# Exploring a minibinder's interface with a DUF1579 protein

The target is a DUF1579 domain-containing protein from the Terrabacteria group: MIGASAGALGIGAAALSPMTALAADSAGVVGTWDVQITDLSTPGGPATFEGVTTFAPGGVVVSMDSNGPSTGIGSWAKKPGHAFVGRFIQFGFDPQGTSKVVVSVSGKMSEEDSIAGTFTYKVYDLKGHVIFGDGNGTFTGKRFSAA

The starting minibinder has 77 residues: MKKRKYDNQFFFSLLRGTGLTNEEQKILRELIQFLFEKDDLPREEVERISREYLREKGVSEKVVDISVDVVLRYFFD

The two are predicted to dock like this:
């Protein structure tokens, strides 16, 4: 049996308020997004995978993706013009040990229901040495509403 | 020859401890992509092509040896 336990997700995602479901358009970037991710730095050419990202009030971001490391947790900020930036940490596990992935995102919301942007990432060992320094890609996403 | 996608964790495990710079890693990824575009090749041909490619890029023989080891493990391990 291979697969992550769904129980851990309830801890990270619990902060939804009733207003989020009723005011998705007025909430701006705040909310949950079903994303398509393209890693442009994958060996062998670009690779596409899925993710889910929540931008919470108070500047917390939680992000998961189908290809990878642990749930990412970090910080985000609103920028002018419905733009946003964020940074989060994921942990990756491989036969040689744990790695720390630091992801930086920059994007924009449009039509109140869509986001698009770019990301970069670096992969470190747990002593802070860079394993991979030039991770990058793009994303698009659609708002994932409670109803 | 295994043409892996979505297995970044395996690739990172091969890079761990190599000391390759970002530019050297970029050359390595370009070589891997070049090899992805070819018909499947035996290990000996992947090695020969990889050495030729890397030497053409002007990297040191130490970097050639490290990078060829990564390529061969990436495609055959």
């Amino acid at each position: 049996m291979i697969g992550a336990s769904a129980g851990a997700l309830g801890i990270g995602a619990a902060a939804l308020s009733p207003m989020t479901a009723l005011a998705a358009d007025s909430a701006g970037v705040v909310g949950t997004w079903d994303v398509q991710i393209t890693d442009l730095s994958t060996p062998g050419g670009p690779a596409t995978f899925e993710g889910v990202t929540t931008f919470a009030p108070g500047g917390v971001v939680v992000s998961m993706d189908s290809n990878g490391p642990s749930t990412g947790i970090g910080s985000w900020a609103k920028k002018p013009g419905h733009a946003f930036v964020g940074r989060f940490i994921q942990f990756g596990f491989d036969p040689q040990g744990t790695s720390k992935v630091v992801v930086s995102v920059s994007g924009k919301m449009s039509e109140e229901d869509s986001i698009a942007g770019t990301f970069t990432y670096k992969v470190y060992d747990l002593k802070g040495h860079v394993i991979f320094g030039d991770g990058n890609g793009t994303f698009t996403g659609k708002r994932f509403s409670a109803a | 020859m295994k043409k892996r996608k979505y297995d970044n964790q395996f690739f990172f495990s091969l890079l761990r401890g190599t000391g390759l710079t970002n530019e050297e890693q970029k050359i390595l990824r370009e070589l891997i992509q070049f090899l992805f575009e070819k018909d499947d090749l035996p290990r000996e041909e992947v090695e020969r092509i990889s050495r030729e490619y890397l030497r053409e890029k002007g990297v040191s023989e130490k970097v050639v040896d490290i990078s060829v080891d990564v390529v061969l493990r990436y495609f055959f391990d």

The target site combines strand residues, including D39, D94, Y121 and V123, with loops around P43 and F132. The binder meets it mainly through helices 1 and 2 and nearby loops.

All structures and binding outcomes here are computed predictions, with no measurements behind them. Each mutant is compared with the working design, the best one so far.

## 1. R29→L

What happens when leucine replaces this helix 2 arginine?

Prediction: Affinity is higher, and the mutant becomes the working design. Arginine hydrogen-bonds to the backbone of target S41 and rests against F132. Leucine gives up that bond but lies against target S41, P43 and F132, suggesting that this patch prefers a nonpolar partner. Binder R16 and Q25 also gain hydrogen bonds to the target backbone.

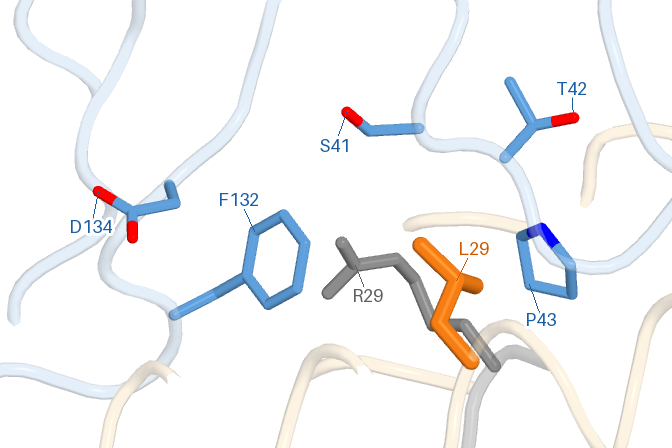
R29→L, with the old side chain gray, the new one orange, and target residues including S41, P43 and F132 blue. These views use one predicted model apiece and draw its polar contacts as dashes; only those that persist from model to model count as bonds in the text.

## 2. F12→I + L29→V + I32→L

How do these aliphatic swaps across helices 1 and 2 fare?

Prediction: Affinity is lower. I12 keeps target V123 and F132 and adds I131, V29 loses target P43, and L32 still meets that proline. Binder N8 trades its hydrogen bond with target D39 for one with Y121. No single swap can be blamed.

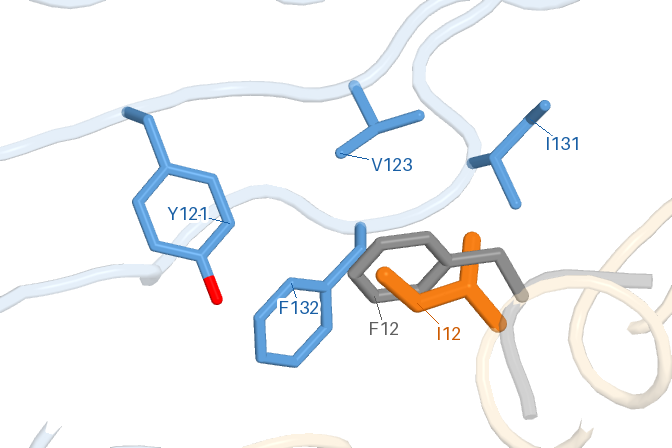
F12→I beside target Y121, V123, I131 and F132.

## 3. Q33→R

Does a positive charge at this helix 2 position matter?

Prediction: Affinity is about the same, so Q33 stays. Both side chains hydrogen-bond to the backbone of target T42. Arginine adds a bond to the backbone of target L40 but loses contact with P43, and these changes may cancel.

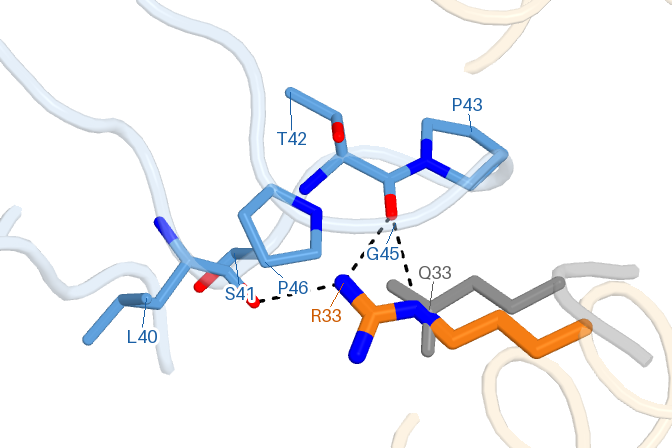
Q33→R near target L40, T42, P43 and G45.

## 4. L29→S

What if position 29 becomes small and polar?

Prediction: Affinity is much lower. Serine only grazes target P43 and F132, while binder Q33 loses its contacts with target T42 and P43. Leucine's bulk probably fills the space between the two target loops.

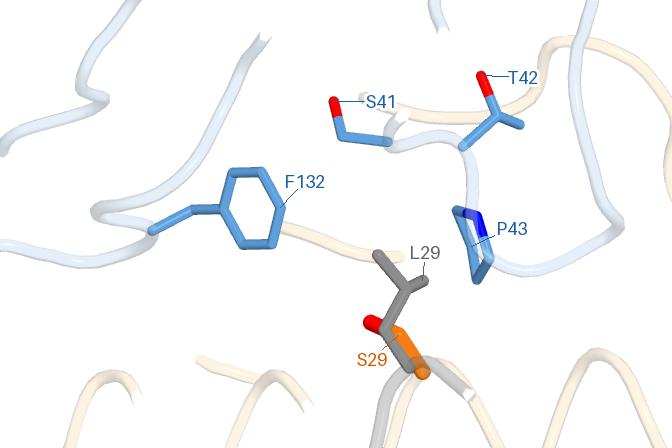
L29→S with target S41, T42, P43 and F132.

## 5. N8→L

How does leucine compare with the similarly sized asparagine in helix 1?

Prediction: This mutant has far lower affinity. N8 hydrogen-bonds to target D39 and touches T42, whereas leucine finds no stable partner. The target's carboxylate likely needs a hydrogen-bond donor, which leucine's side chain lacks.

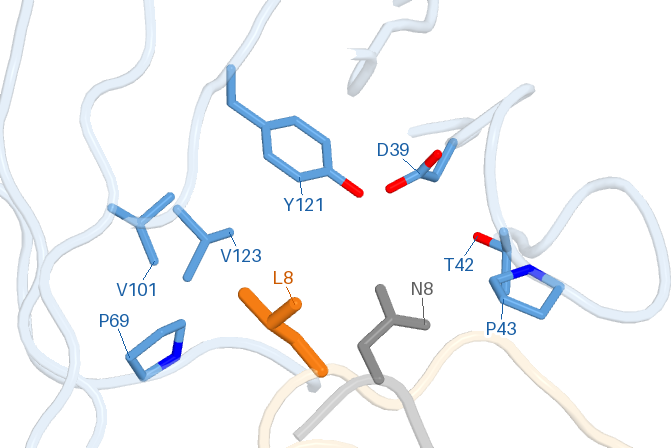
N8→L near target D39, T42 and Y121.

## 6. Q9→Y + F12→W + Q33→N

What comes of larger aromatics in helix 1 and a shorter amide in helix 2?

Prediction: Affinity is higher, and all three swaps join the working design. Y9 keeps target G92 and adds P69. Where F12 meets target V123 and F132, W12 also reaches V101, Y121 and I131. N33 shifts its hydrogen bonding from the backbone of target T42 to that of G44 and G45. Broader nonpolar burial is a plausible cause, though no swap is tested alone.

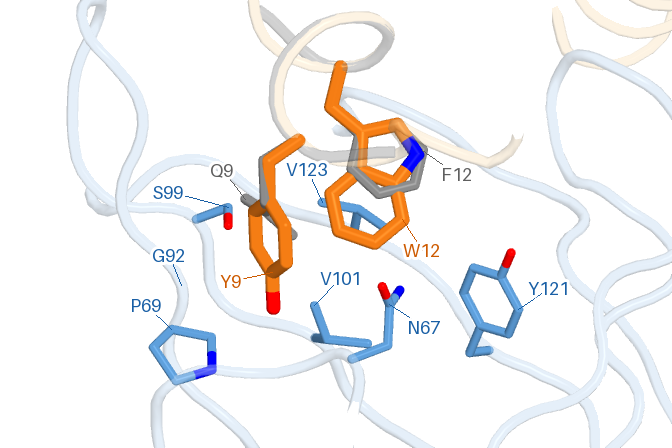
Q9→Y + F12→W among target P69, G92, V101, Y121 and V123.

## 7. Q25→W

Does tryptophan suit this spot in helix 2?

Prediction: The swap gives lower affinity. Glutamine hydrogen-bonds to the backbone of target I131 and G133. Tryptophan leans on target F132 and G133 without either bond, and its extra surface apparently fails to compensate.

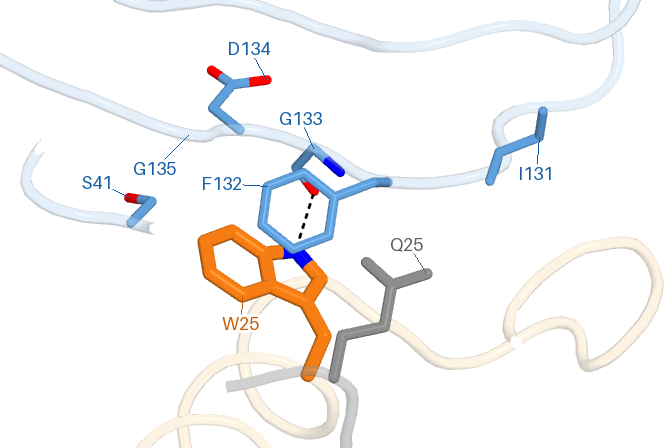
Q25→W beside target I131, F132 and G133.

## 8. Y9→L

What does replacing this helix 1 ring with leucine do?

Prediction: Affinity is essentially unchanged, and Y9 remains. Leucine keeps target G92 but loses P69, while binder N8 gains a hydrogen bond to target T42. The ring seems dispensable.

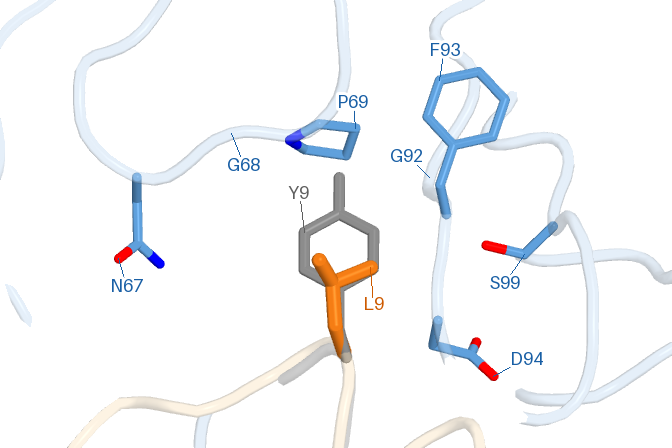
Y9→L near target P69 and G92.

## 9. R16→H

How does histidine fare in the loop after helix 1?

Prediction: Much lower affinity follows. Arginine forms a salt bridge with target D94 and hydrogen-bonds to the backbone of G97 and T98. Histidine, shorter and mostly neutral, loses these links. Its new bond to target S99, and one from binder S13 to target D94, appear to be poor replacements.

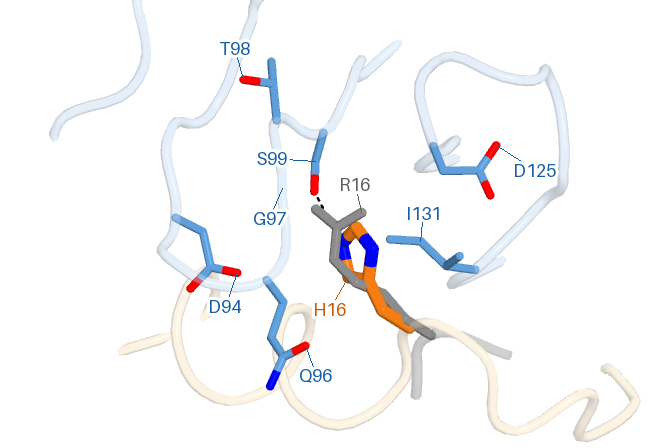
R16→H with target D94, G97, T98 and S99.

## 10. S13→N + L15→A + R16→V

What if the end of helix 1 and the next loop change together?

Prediction: Affinity is far lower. In the working design, S13 touches target D94 and Q96, L15 meets target F132, and R16 supplies the salt bridge. The mutant cannot be placed reliably, so its contacts are unknown. Losing arginine may contribute, but so may the other swaps.

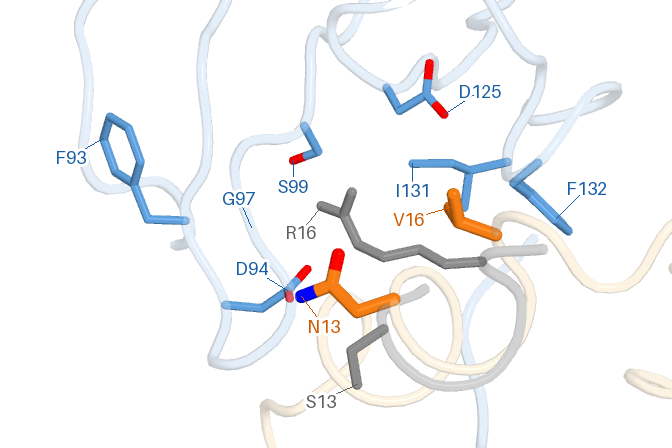
S13→N + R16→V, overlaid on the working design's pose, near target D94, G97 and I131.

## 11. F36→M

Can methionine stand in for this helix 2 phenylalanine?

Prediction: Affinity holds roughly steady, and F36 is kept. The ring touches target P43 and G44, and methionine only G44. A flexible nonpolar side chain seems sufficient here.

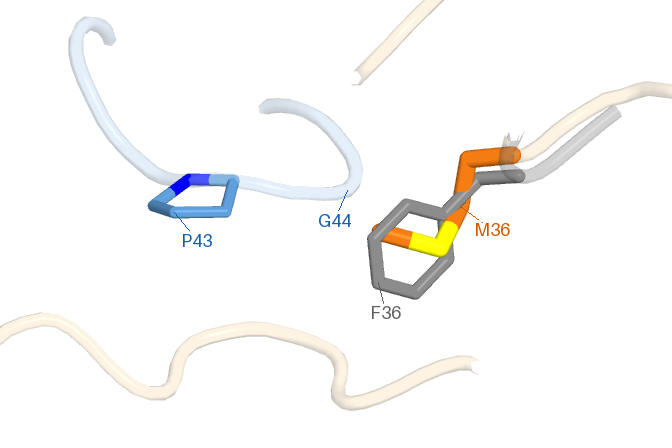
F36→M beside target P43 and G44.

## 12. F11→A

What happens when this helix 1 side chain becomes a methyl group?

Prediction: Affinity ends up much lower. F11 contacts both target P43 and F132, while alanine only brushes P43. Binder Y6 also loses its backbone hydrogen bond to that proline. The ring probably braces the binder across both target loops.

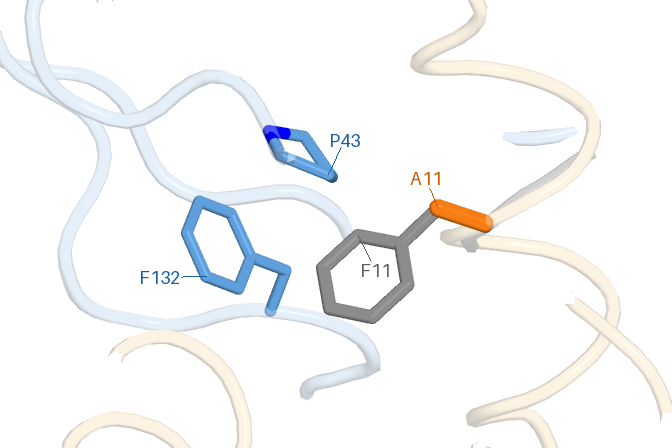
F11→A with target P43 and F132.

## 13. W12→F + L29→R + F36→N

How do two restored starting residues combine with an amide at position 36?

Prediction: Together they give far lower affinity. F12 loses target V101 and I131 but gains T42, R29 regains its bond to the backbone of target S41, and N36 hardly reaches target G44. Binder Y6 replaces N8 as the hydrogen-bond partner of target D39. Reduced nonpolar packing may explain the result, but each swap's share is unknown.

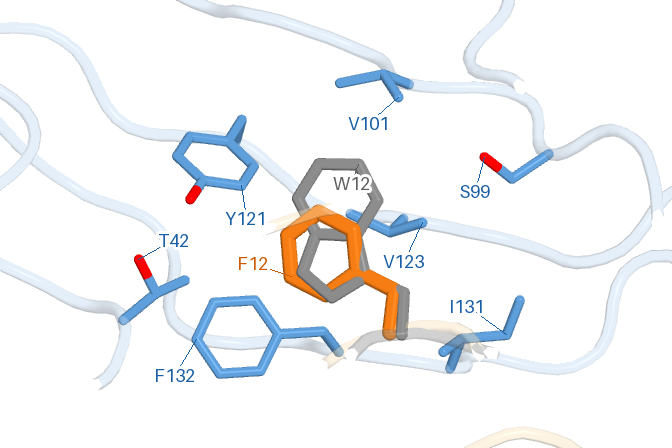
W12→F among target V101, Y121, V123, I131 and F132.

## 14. R16→K

Is lysine interchangeable with arginine in this loop?

Prediction: With lysine, affinity is lower. It touches target I131 and bonds to the backbone of Q96, but lacks arginine's links to target D94, G97 and T98. Arginine's forked guanidinium group, which can donate several hydrogen bonds in a plane, seems to matter beyond its charge.

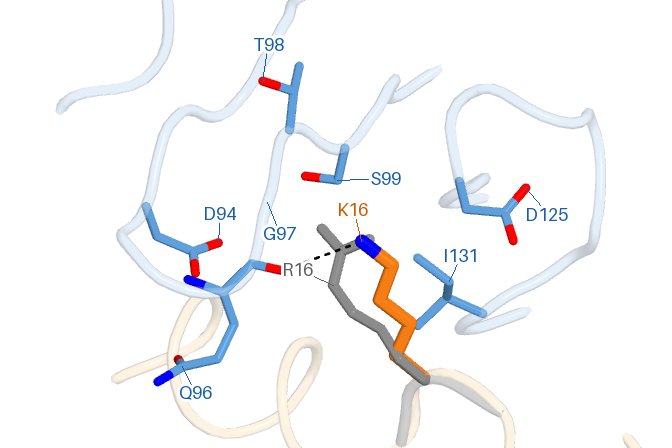
R16→K near target D94, Q96, G97 and T98.

## 15. L29→Y

What does an aromatic ring do at position 29?

Prediction: Affinity is much lower. Leucine sits against target S41 and P43, whereas tyrosine meets S41 and F132. Binder F36 also loses target P43. Alongside the arginine and serine results, this points to a preference for a medium-sized nonpolar side chain.

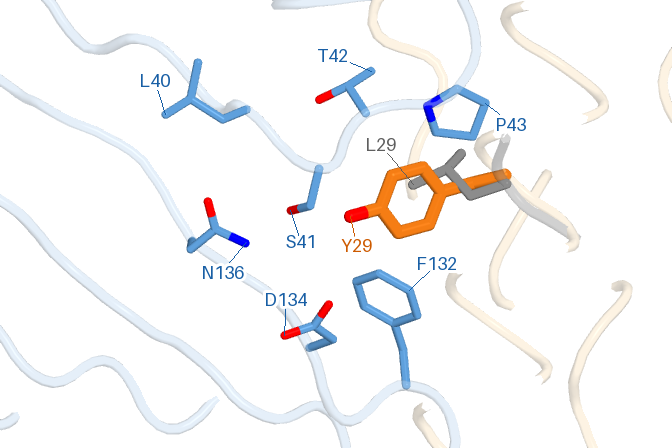
L29→Y beside target S41, P43 and F132.

## 16. I32→L

Does moving a side-chain branch in helix 2 make a difference?

Prediction: Affinity is about level, so I32 stays. Both isomers only skim target P43, which probably leaves little to gain or lose.

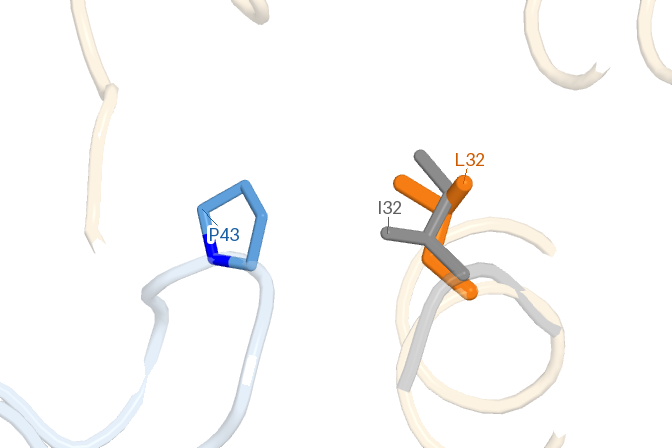
I32→L next to target P43.

## The resulting design

The best design carries R29→L + Q9→Y + F12→W + Q33→N. Its predicted affinity is much higher than the starting design's, and its interface is modelled with confidence.

Its sequence is: MKKRKYDNYFFWSLLRGTGLTNEEQKILLELINFLFEKDDLPREEVERISREYLREKGVSEKVVDISVDVVLRYFFD

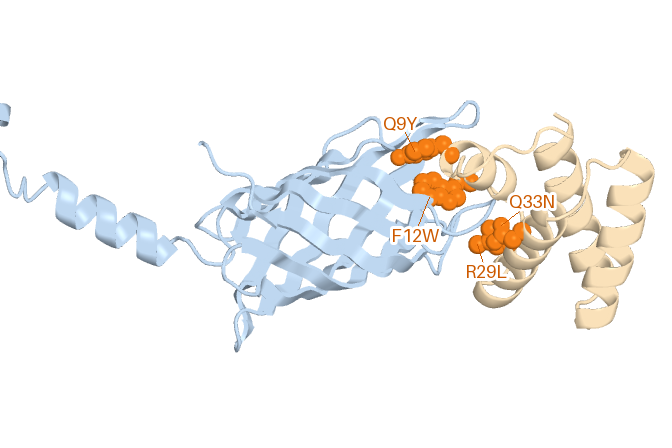
The final complex, with the target pale blue, the binder pale orange, and side chains that differ from the start as orange spheres.

## What this target wants

The predictions favor a nonpolar center. Binder F11 spans target P43 and F132, a large aromatic at binder position 12 covers the strands around target V123, and binder L29 fits against target S41 and P43. The support for W12 comes only from combined swaps.

Around that center, they favor specific polar partners: binder N8 for target D39, binder R16 for target D94 and the nearby backbone, and binder Q25 for the backbone of target I131 and G133. Binder positions 9, 32, 33 and 36 tolerate the single swaps tried.

To preserve predicted affinity, avoid trimming binder F11 to alanine, making position 29 small, charged or aromatic, exchanging the N8 or Q25 amides for hydrophobic groups, or replacing R16, even with lysine.